Tuning an antibody Fv against a YlxR domain protein

The starting design is an antibody Fv that sits against an arginine-rich face of a YlxR domain-containing protein from Actinomycetota. Its heavy chain meets mostly positively charged side chains, while its light chain covers part of a helix and a serine-rich loop.

Target sequence: MNPVRTCIGCRSRSQKNVLLRIVSVDSQVVVDVNAVLPGRGAWIHPTRACFDSAVKRRAFGRAFRVSSSLDTQPLENRLNG

Starting design: VH: QVQLVQSGAEVKKPGSSVKVSCKASGYTSTDALFHWVRQAPGQGLEWMGEIYLQDGQPDYNQRFKGRVTITADESTSTAYMELSSLRSEDTAVYYCARTTLDDDVYDEIWGQGTLVTVSS VL: DIVMTQTPLSLSVTPGQPASISCRSSQSLVHGNKFTFLHWYLQKPGQSPQLLIYEASYRASGVPDRFSGSGSGTDFTLKISRVEAEDVGVYYCMQDYENHLTFGQGTKLEIK

Structure prediction before any mutation:
Amino acid sequence: MNPVRTCIGCRSRSQKNVLLRIVSVDSQVVVDVNAVLPGRGAWIHPTRACFDSAVKRRAFGRAFRVSSSLDTQPLENRLNG
Amino acid sequence: QVQLVQSGAEVKKPGSSVKVSCKASGYTSTDALFHWVRQAPGQGLEWMGEIYLQDGQPDYNQRFKGRVTITADESTSTAYMELSSLRSEDTAVYYCARTTLDDDVYDEIWGQGTLVTVSS
Amino acid sequence: DIVMTQTPLSLSVTPGQPASISCRSSQSLVHGNKFTFLHWYLQKPGQSPQLLIYEASYRASGVPDRFSGSGSGTDFTLKISRVEAEDVGVYYCMQDYENHLTFGQGTKLEIK
Repeated sequence: MNPVRTCIGCRSRSQKNVLLRIVSVDSQVVVDVNAVLPGRGAWIHPTRACFDSAVKRRAFGRAFRVSSSLDTQPLENRLNG
Repeated sequence: QVQLVQSGAEVKKPGSSVKVSCKASGYTSTDALFHWVRQAPGQGLEWMGEIYLQDGQPDYNQRFKGRVTITADESTSTAYMELSSLRSEDTAVYYCARTTLDDDVYDEIWGQGTLVTVSS
Repeated sequence: DIVMTQTPLSLSVTPGQPASISCRSSQSLVHGNKFTFLHWYLQKPGQSPQLLIYEASYRASGVPDRFSGSGSGTDFTLKISRVEAEDVGVYYCMQDYENHLTFGQGTKLEIK
């Protein structure tokens, strides 16, 4: 059984191997490549569509339990295309 | 067509609490944010908090210092806002609003408002 | 908190004439040079607020095209090309850039 997670962008469940784990570090959204960083994590497809949707819904702050804006550039730099 | 229907007006004593309900009827999605906004007599709009229906996670305006609790019940499509330790300054109309952002459609509807009067 | 400042706080307009309302934020509401977290609302007398313009410039469903929004960064404008009697009410700008939303003070529009 392959583990599944919900993408915070499109809200679809997908196998972990097509998602990025992301965490909040120093008010930035960073990709946790090996799923080893501590803290509350979230999962997202590395696509423009899912990234844009998560930004518009303010999904990052909600997922990490922070009210302030987060710098999403580190994640945006890791999108496919 | 989605409509939001809020519970009826309430008169409360200082120090008590109030819980206002907001029921969404019609075809609804769980990919929605419910907001609570209040308006004191003759005043502007003040955001109290929100809840994302799909994961049940609230965000609060820190001005209320933990006096507000926002919850939702997916099975009844109802959001709730409870305000505790009421003061006369809490006399206001309390609105709920539902925002959806699916597929570039920005849609937002508001309930009719609930007058809460806190008698001193 | 992001502070939203509207000017003017009230307008008295002859029917058929244009109106313009300004909203300024204490910080930029633009994310990634792409998304603008500024919205306009109208509250007609005795009614709940209704969404008028979202993301600075997009009209909500059912909103007449005499309403338009513009601006970027910290400086935003709502325009009504020809004011009608049904446009009476209080106009608010609102930001949702952070997970702590704030409204402007409101601009009351009246007909002369």

The prefixes H: and L: mark the binder's heavy and light chains, and unprefixed residues belong to the target. Numbering runs sequentially along each chain, without an antibody scheme. All structures and binding effects here are computed predictions, not measurements.

At the outset, H:D31, H:E50 and H:D104 form salt bridges with R57, R58 and K56, respectively, and CDR-H2 reaches R11, R62 and R65. CDR-L1 gathers aromatic rings around V55, while CDR-L3 meets R58 and runs along S67 to S69.

What happens in the first round, with H:D59N and H:L101D? The aspartate only grazes R62, and the leucine rests against R57. The predicted effect is negative. H:N59 has no stable contact, and H:D101 merely brushes K56 and R57. Losing either the leucine's packing or the charge near R62 could be responsible.

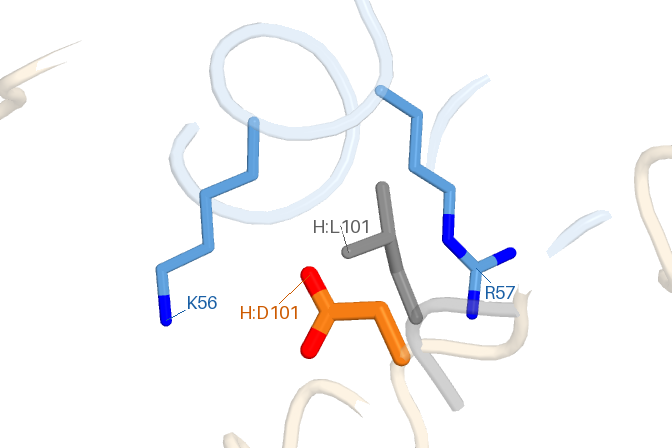
H:L101D beside K56 and R57, with the old side chain in gray, the new one in orange and target residues in blue. Dashes in these pictures mark polar contacts in a single prediction; some don't hold up in repeat predictions, and the text doesn't count them.

How does L:N99D fare? This CDR-L3 asparagine hydrogen bonds to the side chain and backbone of R58, pairs backbones with S67, and lies against both. The variant scores below the starting design. Of those contacts, aspartate keeps only the packing on S67. An acid looks natural beside arginine, but it lacks the amide's hydrogen bond donor, which the R58 backbone probably needs.

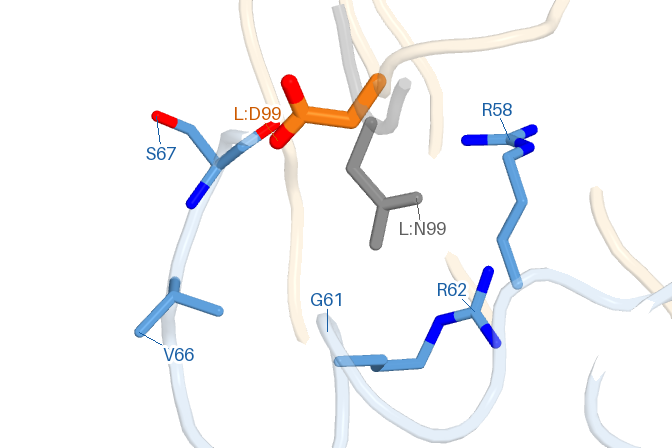
L:N99D with R58, G61, R62, V66 and S67.

What about H:L101Y together with L:H100T? The leucine contacts R57, and the histidine just skims S67. The predicted effect is neutral, so the starting design remains the current lead. The tyrosine spans K56 and R57, while the threonine has no lasting contact. Elsewhere H:E50 gains a salt bridge to R62 and H:Q57 loses its hydrogen bond to R65, so gains and losses may cancel.

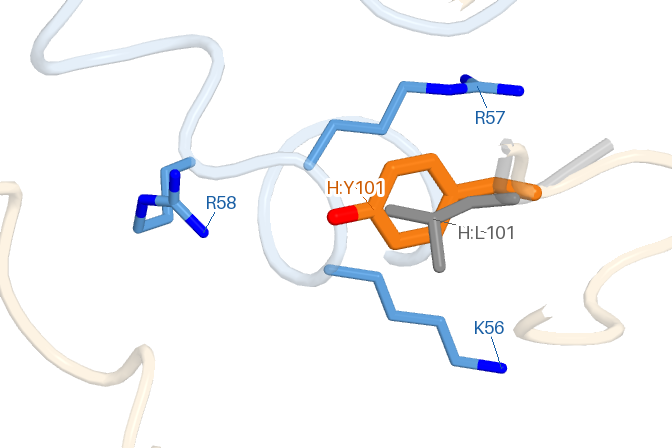
H:L101Y with K56, R57 and R58.

What comes of pairing H:Y52N with L:F35M? The tyrosine hydrogen bonds to R11 and leans on R11 and R62, and the phenylalanine covers D52, V55 and K56. The modelled interaction gets much weaker, and the Fv can no longer be placed reliably. Removing broad aromatic surfaces from both chains is a plausible cause, though their shares cannot be separated.

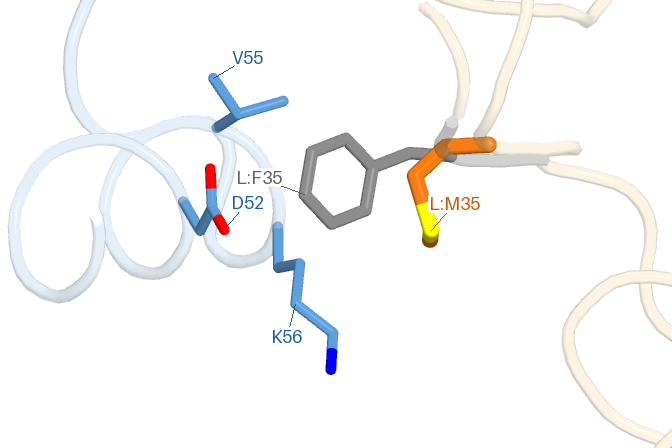
L:F35M laid onto the earlier design's pose, with D52, V55 and K56.

What does H:D55N do to a CDR-H2 position that only brushes R62? It is expected to hurt. The asparagine finds no steady partner, and the salt bridge from L:D96 to R58 disappears too. Since the side chain's shape hardly changes, the likely loss is electrostatic attraction, which can act without close contact.

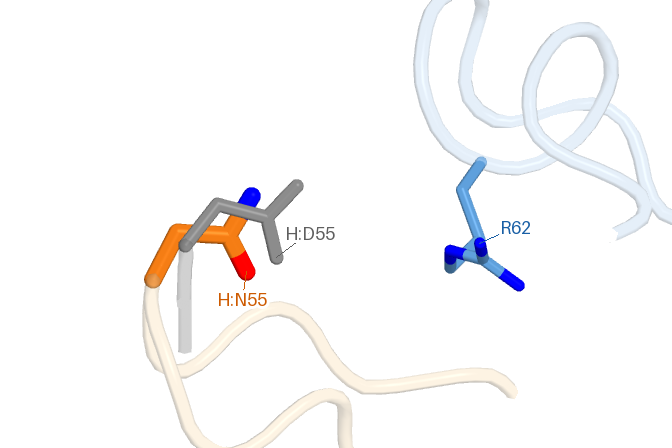
H:D55N near R62.

How does H:L33Y play out? This CDR-H1 leucine sits at the fringe of R57, R58 and R62. The predicted effect is positive, and the variant becomes the current lead. Tyrosine lies against R58 and hydrogen bonds to R62 and the backbone of R57. Some contacts elsewhere drop away, but the longer, hydroxyl-tipped side chain seems to engage polar groups that leucine could not.

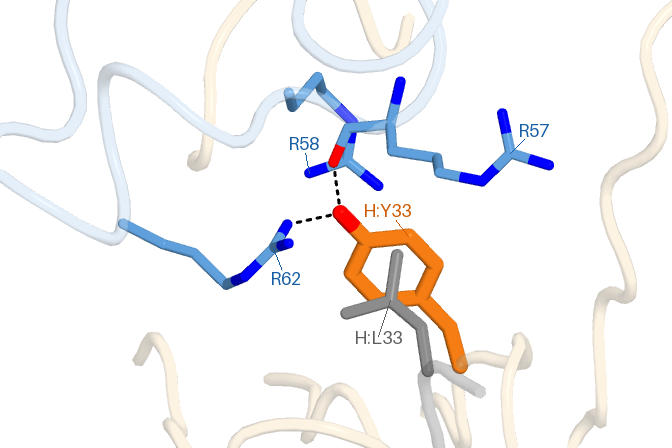
H:L33Y among R57, R58 and R62.

What if H:D59W and L:E98H are added? The aspartate is in glancing contact with R62, while the glutamate lies along S68 and S69 and hydrogen bonds to the S69 backbone. The pair scores below the current lead. Tryptophan covers R62, R65 and V66, and histidine spans S67 to S69 with a hydrogen bond to S69, but H:Y33 slips off R58. Giving up two acids against this basic target may outweigh the added surface.

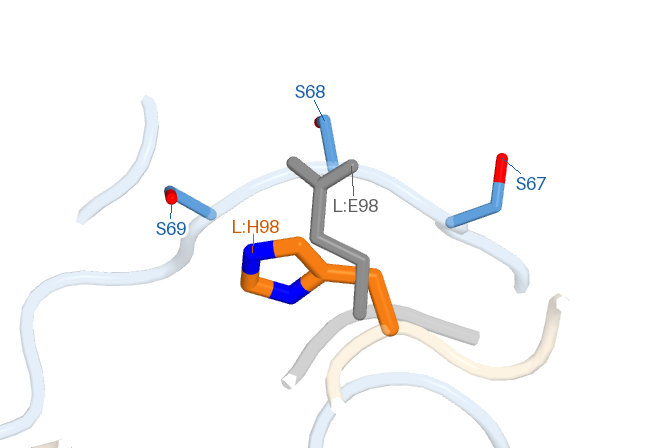
L:E98H alongside S67, S68 and S69.

What does H:L101Y do in the company of L:N33S? The leucine now touches K56 and R57, with a backbone hydrogen bond to R57, and the asparagine has no regular target contact. The modelled interaction gets stronger, and both substitutions join H:L33Y in the current lead. The tyrosine keeps the leucine's contacts and the serine stays disengaged, while H:Y33 settles against R62 and H:D104 gains a salt bridge to R57. The ring may seat the heavy-chain loops better, but neither substitution is tested alone, and H:L101Y brought no net gain in its earlier pairing.

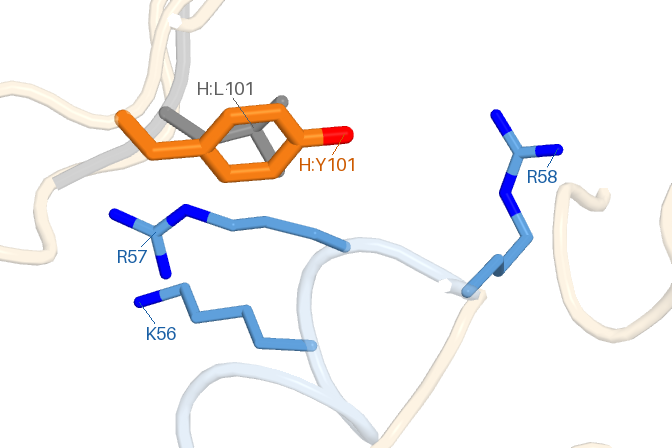
H:L101Y next to K56, R57 and R58.

Where does L:H31Q take the design? The histidine rests on V55 and T72 and hydrogen bonds to T72. This substitution is expected to hurt. Glutamine keeps those contacts and adds a hydrogen bond to the L70 backbone, so the contacts do not explain the result.

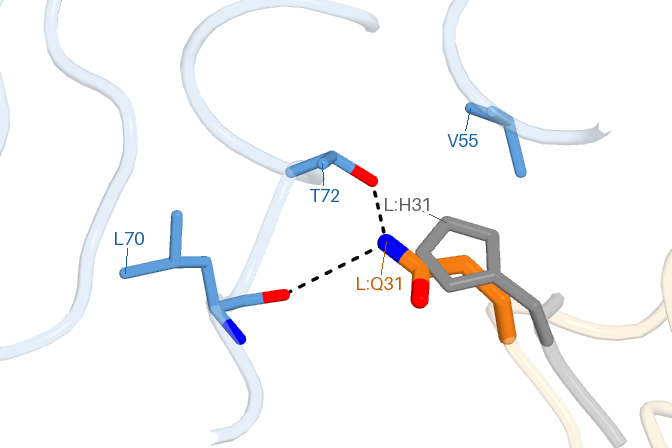
L:H31Q with V55, L70 and T72.

And L:F37W, at a CDR-L1 phenylalanine pressed against V55 and K56? The predicted effect is strongly negative, and no trustworthy pose emerges. Tryptophan is still aromatic, but its larger ring system may not fit against the helix.

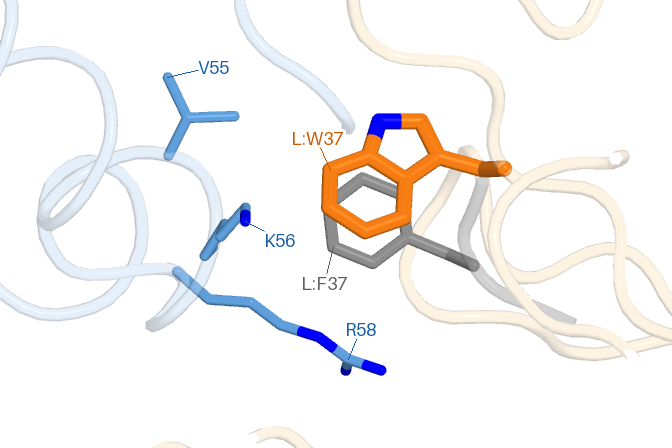
L:F37W overlaid on the earlier design's pose, with V55, K56 and R58.

What follows from H:P58T, at a CDR-H2 proline with no consistent target contact? The variant scores about level with the current lead and is not kept. Threonine does not engage the target either, which suggests that this position has some freedom.

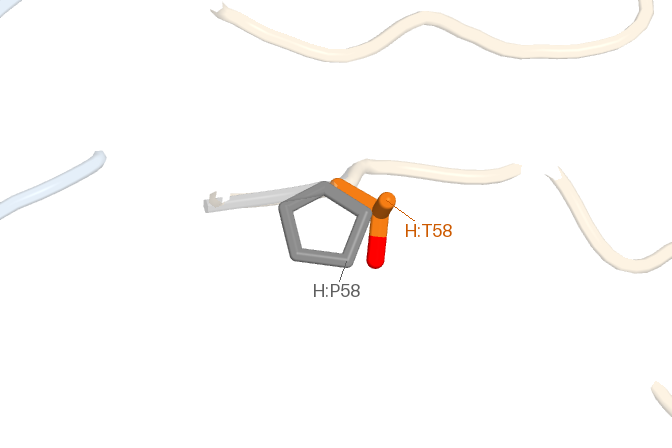
H:P58T, with no target residue close enough to draw.

How do H:D31E and L:E55Y work together? The aspartate lies against R57 in a salt bridge, and the CDR-L2 glutamate now pairs with K56. The modelled interaction gets weaker. H:E31 bridges to both R11 and R57, while L:Y55 trades the charge pair for packing on K56. Meanwhile H:Y33 loses its hydrogen bond to R62, and H:Y101 its backbone bond to R57. These losses may cost more than the new salt bridges return.

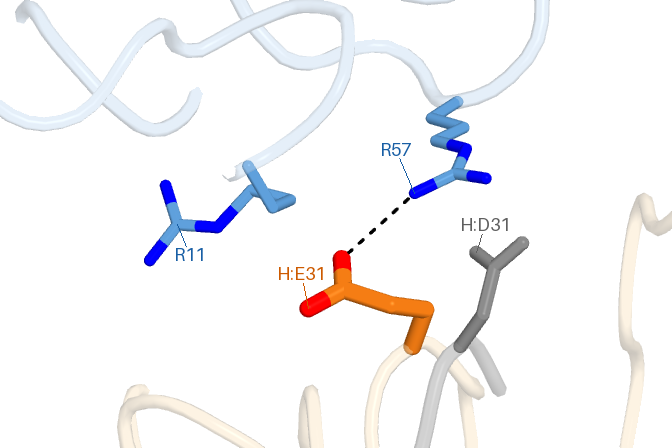
H:D31E with R11 and R57.

What does L:F37E make of the phenylalanine's place on V55 and K56? It scores far below the current lead, and the complex has no dependable arrangement. Glutamate could in principle pair with lysine, but it is a poor partner for valine. Taken with the tryptophan round, this suggests a need for a nonpolar side chain of about phenylalanine's size.

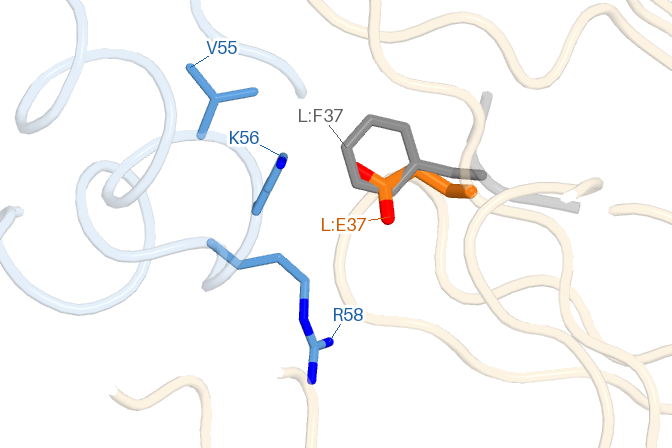
L:F37E placed on the earlier design's pose, with V55, K56 and R58.

What happens with H:Y33H? The tyrosine lies on R58 and R62 and hydrogen bonds to R62 and the R57 backbone. The substitution is expected to hurt a great deal. Histidine retains only a faint touch on R62. Although polar and aromatic, it is probably too short to span the site, as leucine seems to be.

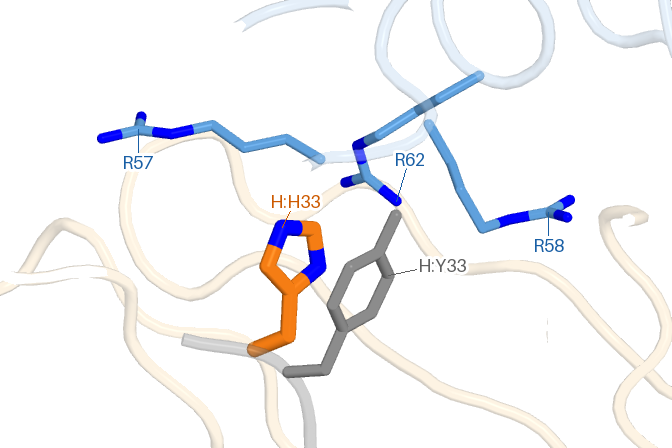
H:Y33H among R57, R58 and R62.

How about H:D102S with L:K34R? The CDR-H3 aspartate has no steady partner, and the lysine forms a salt bridge with D52 while sitting near the like-charged R48. The modelled interaction is essentially unchanged, and neither substitution is carried forward. Serine stays clear of the target, and arginine reproduces both the attraction and the likely repulsion of lysine.

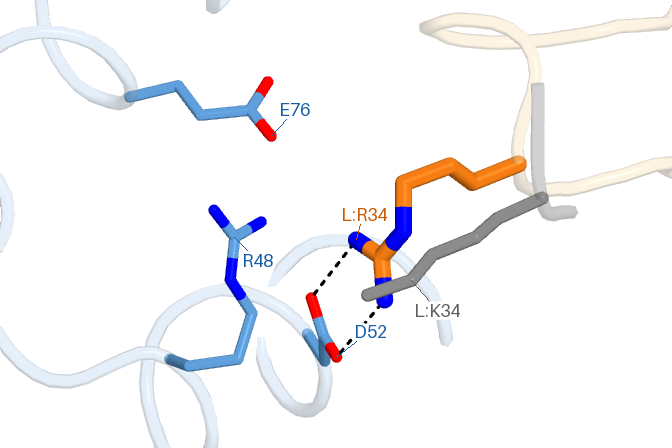
L:K34R with R48, D52 and E76.

And what does H:D102S do alone, at that same unengaged aspartate? The predicted effect is neutral, and the current lead stands. Serine again makes no lasting contact, though H:D104 loses its salt bridge with R57. This particular acid appears dispensable, which also implies that L:K34R made little difference.

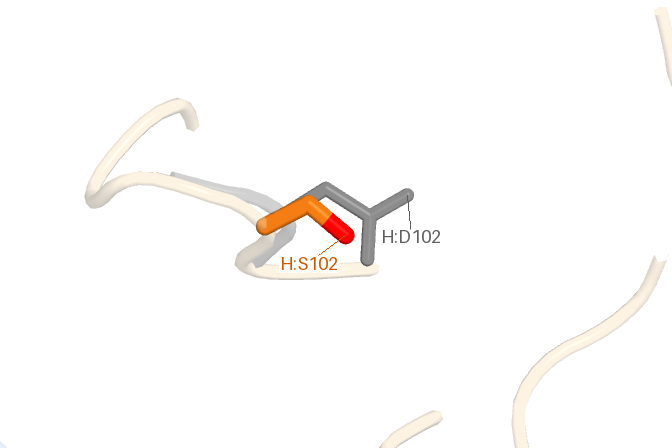
H:D102S, with no target residue near enough to show.

The best design overall carries H:L33Y, H:L101Y and L:N33S. It scores far above the starting design, and its interface is predicted with moderate confidence.

Final design: VH: QVQLVQSGAEVKKPGSSVKVSCKASGYTSTDAYFHWVRQAPGQGLEWMGEIYLQDGQPDYNQRFKGRVTITADESTSTAYMELSSLRSEDTAVYYCARTTYDDDVYDEIWGQGTLVTVSS VL: DIVMTQTPLSLSVTPGQPASISCRSSQSLVHGSKFTFLHWYLQKPGQSPQLLIYEASYRASGVPDRFSGSGSGTDFTLKISRVEAEDVGVYYCMQDYENHLTFGQGTKLEIK

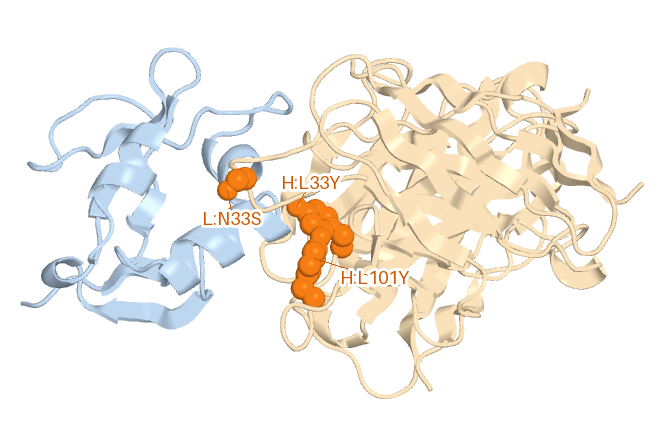
The whole final complex, with the target in pale blue, the binder in pale orange and side chains that differ from the start as orange spheres.

For this target, the predictions favor well-fitted aromatic rings surrounded by acids. The clearest preferences are tyrosine at H:33, reaching R57, R58 and R62, and phenylalanine at L:37, against V55 and K56. Asparagine is preferred to aspartate at L:99, and histidine to glutamine at L:31. Evidence from paired substitutions also supports keeping H:Y52, L:F35 and a bulky residue at H:101.

Around these positions, H:D31, H:E50, H:D55, H:D104 and L:E55 meet the target's positive charges, while a basic residue at L:34 pairs with D52. There appears to be room for variation at H:58 and H:102. The predictions argue against shortening H:33, enlarging or charging L:37, neutralizing acids near R62, and replacing a packing or hydrogen-bonding side chain with an acid simply because an arginine or lysine is nearby.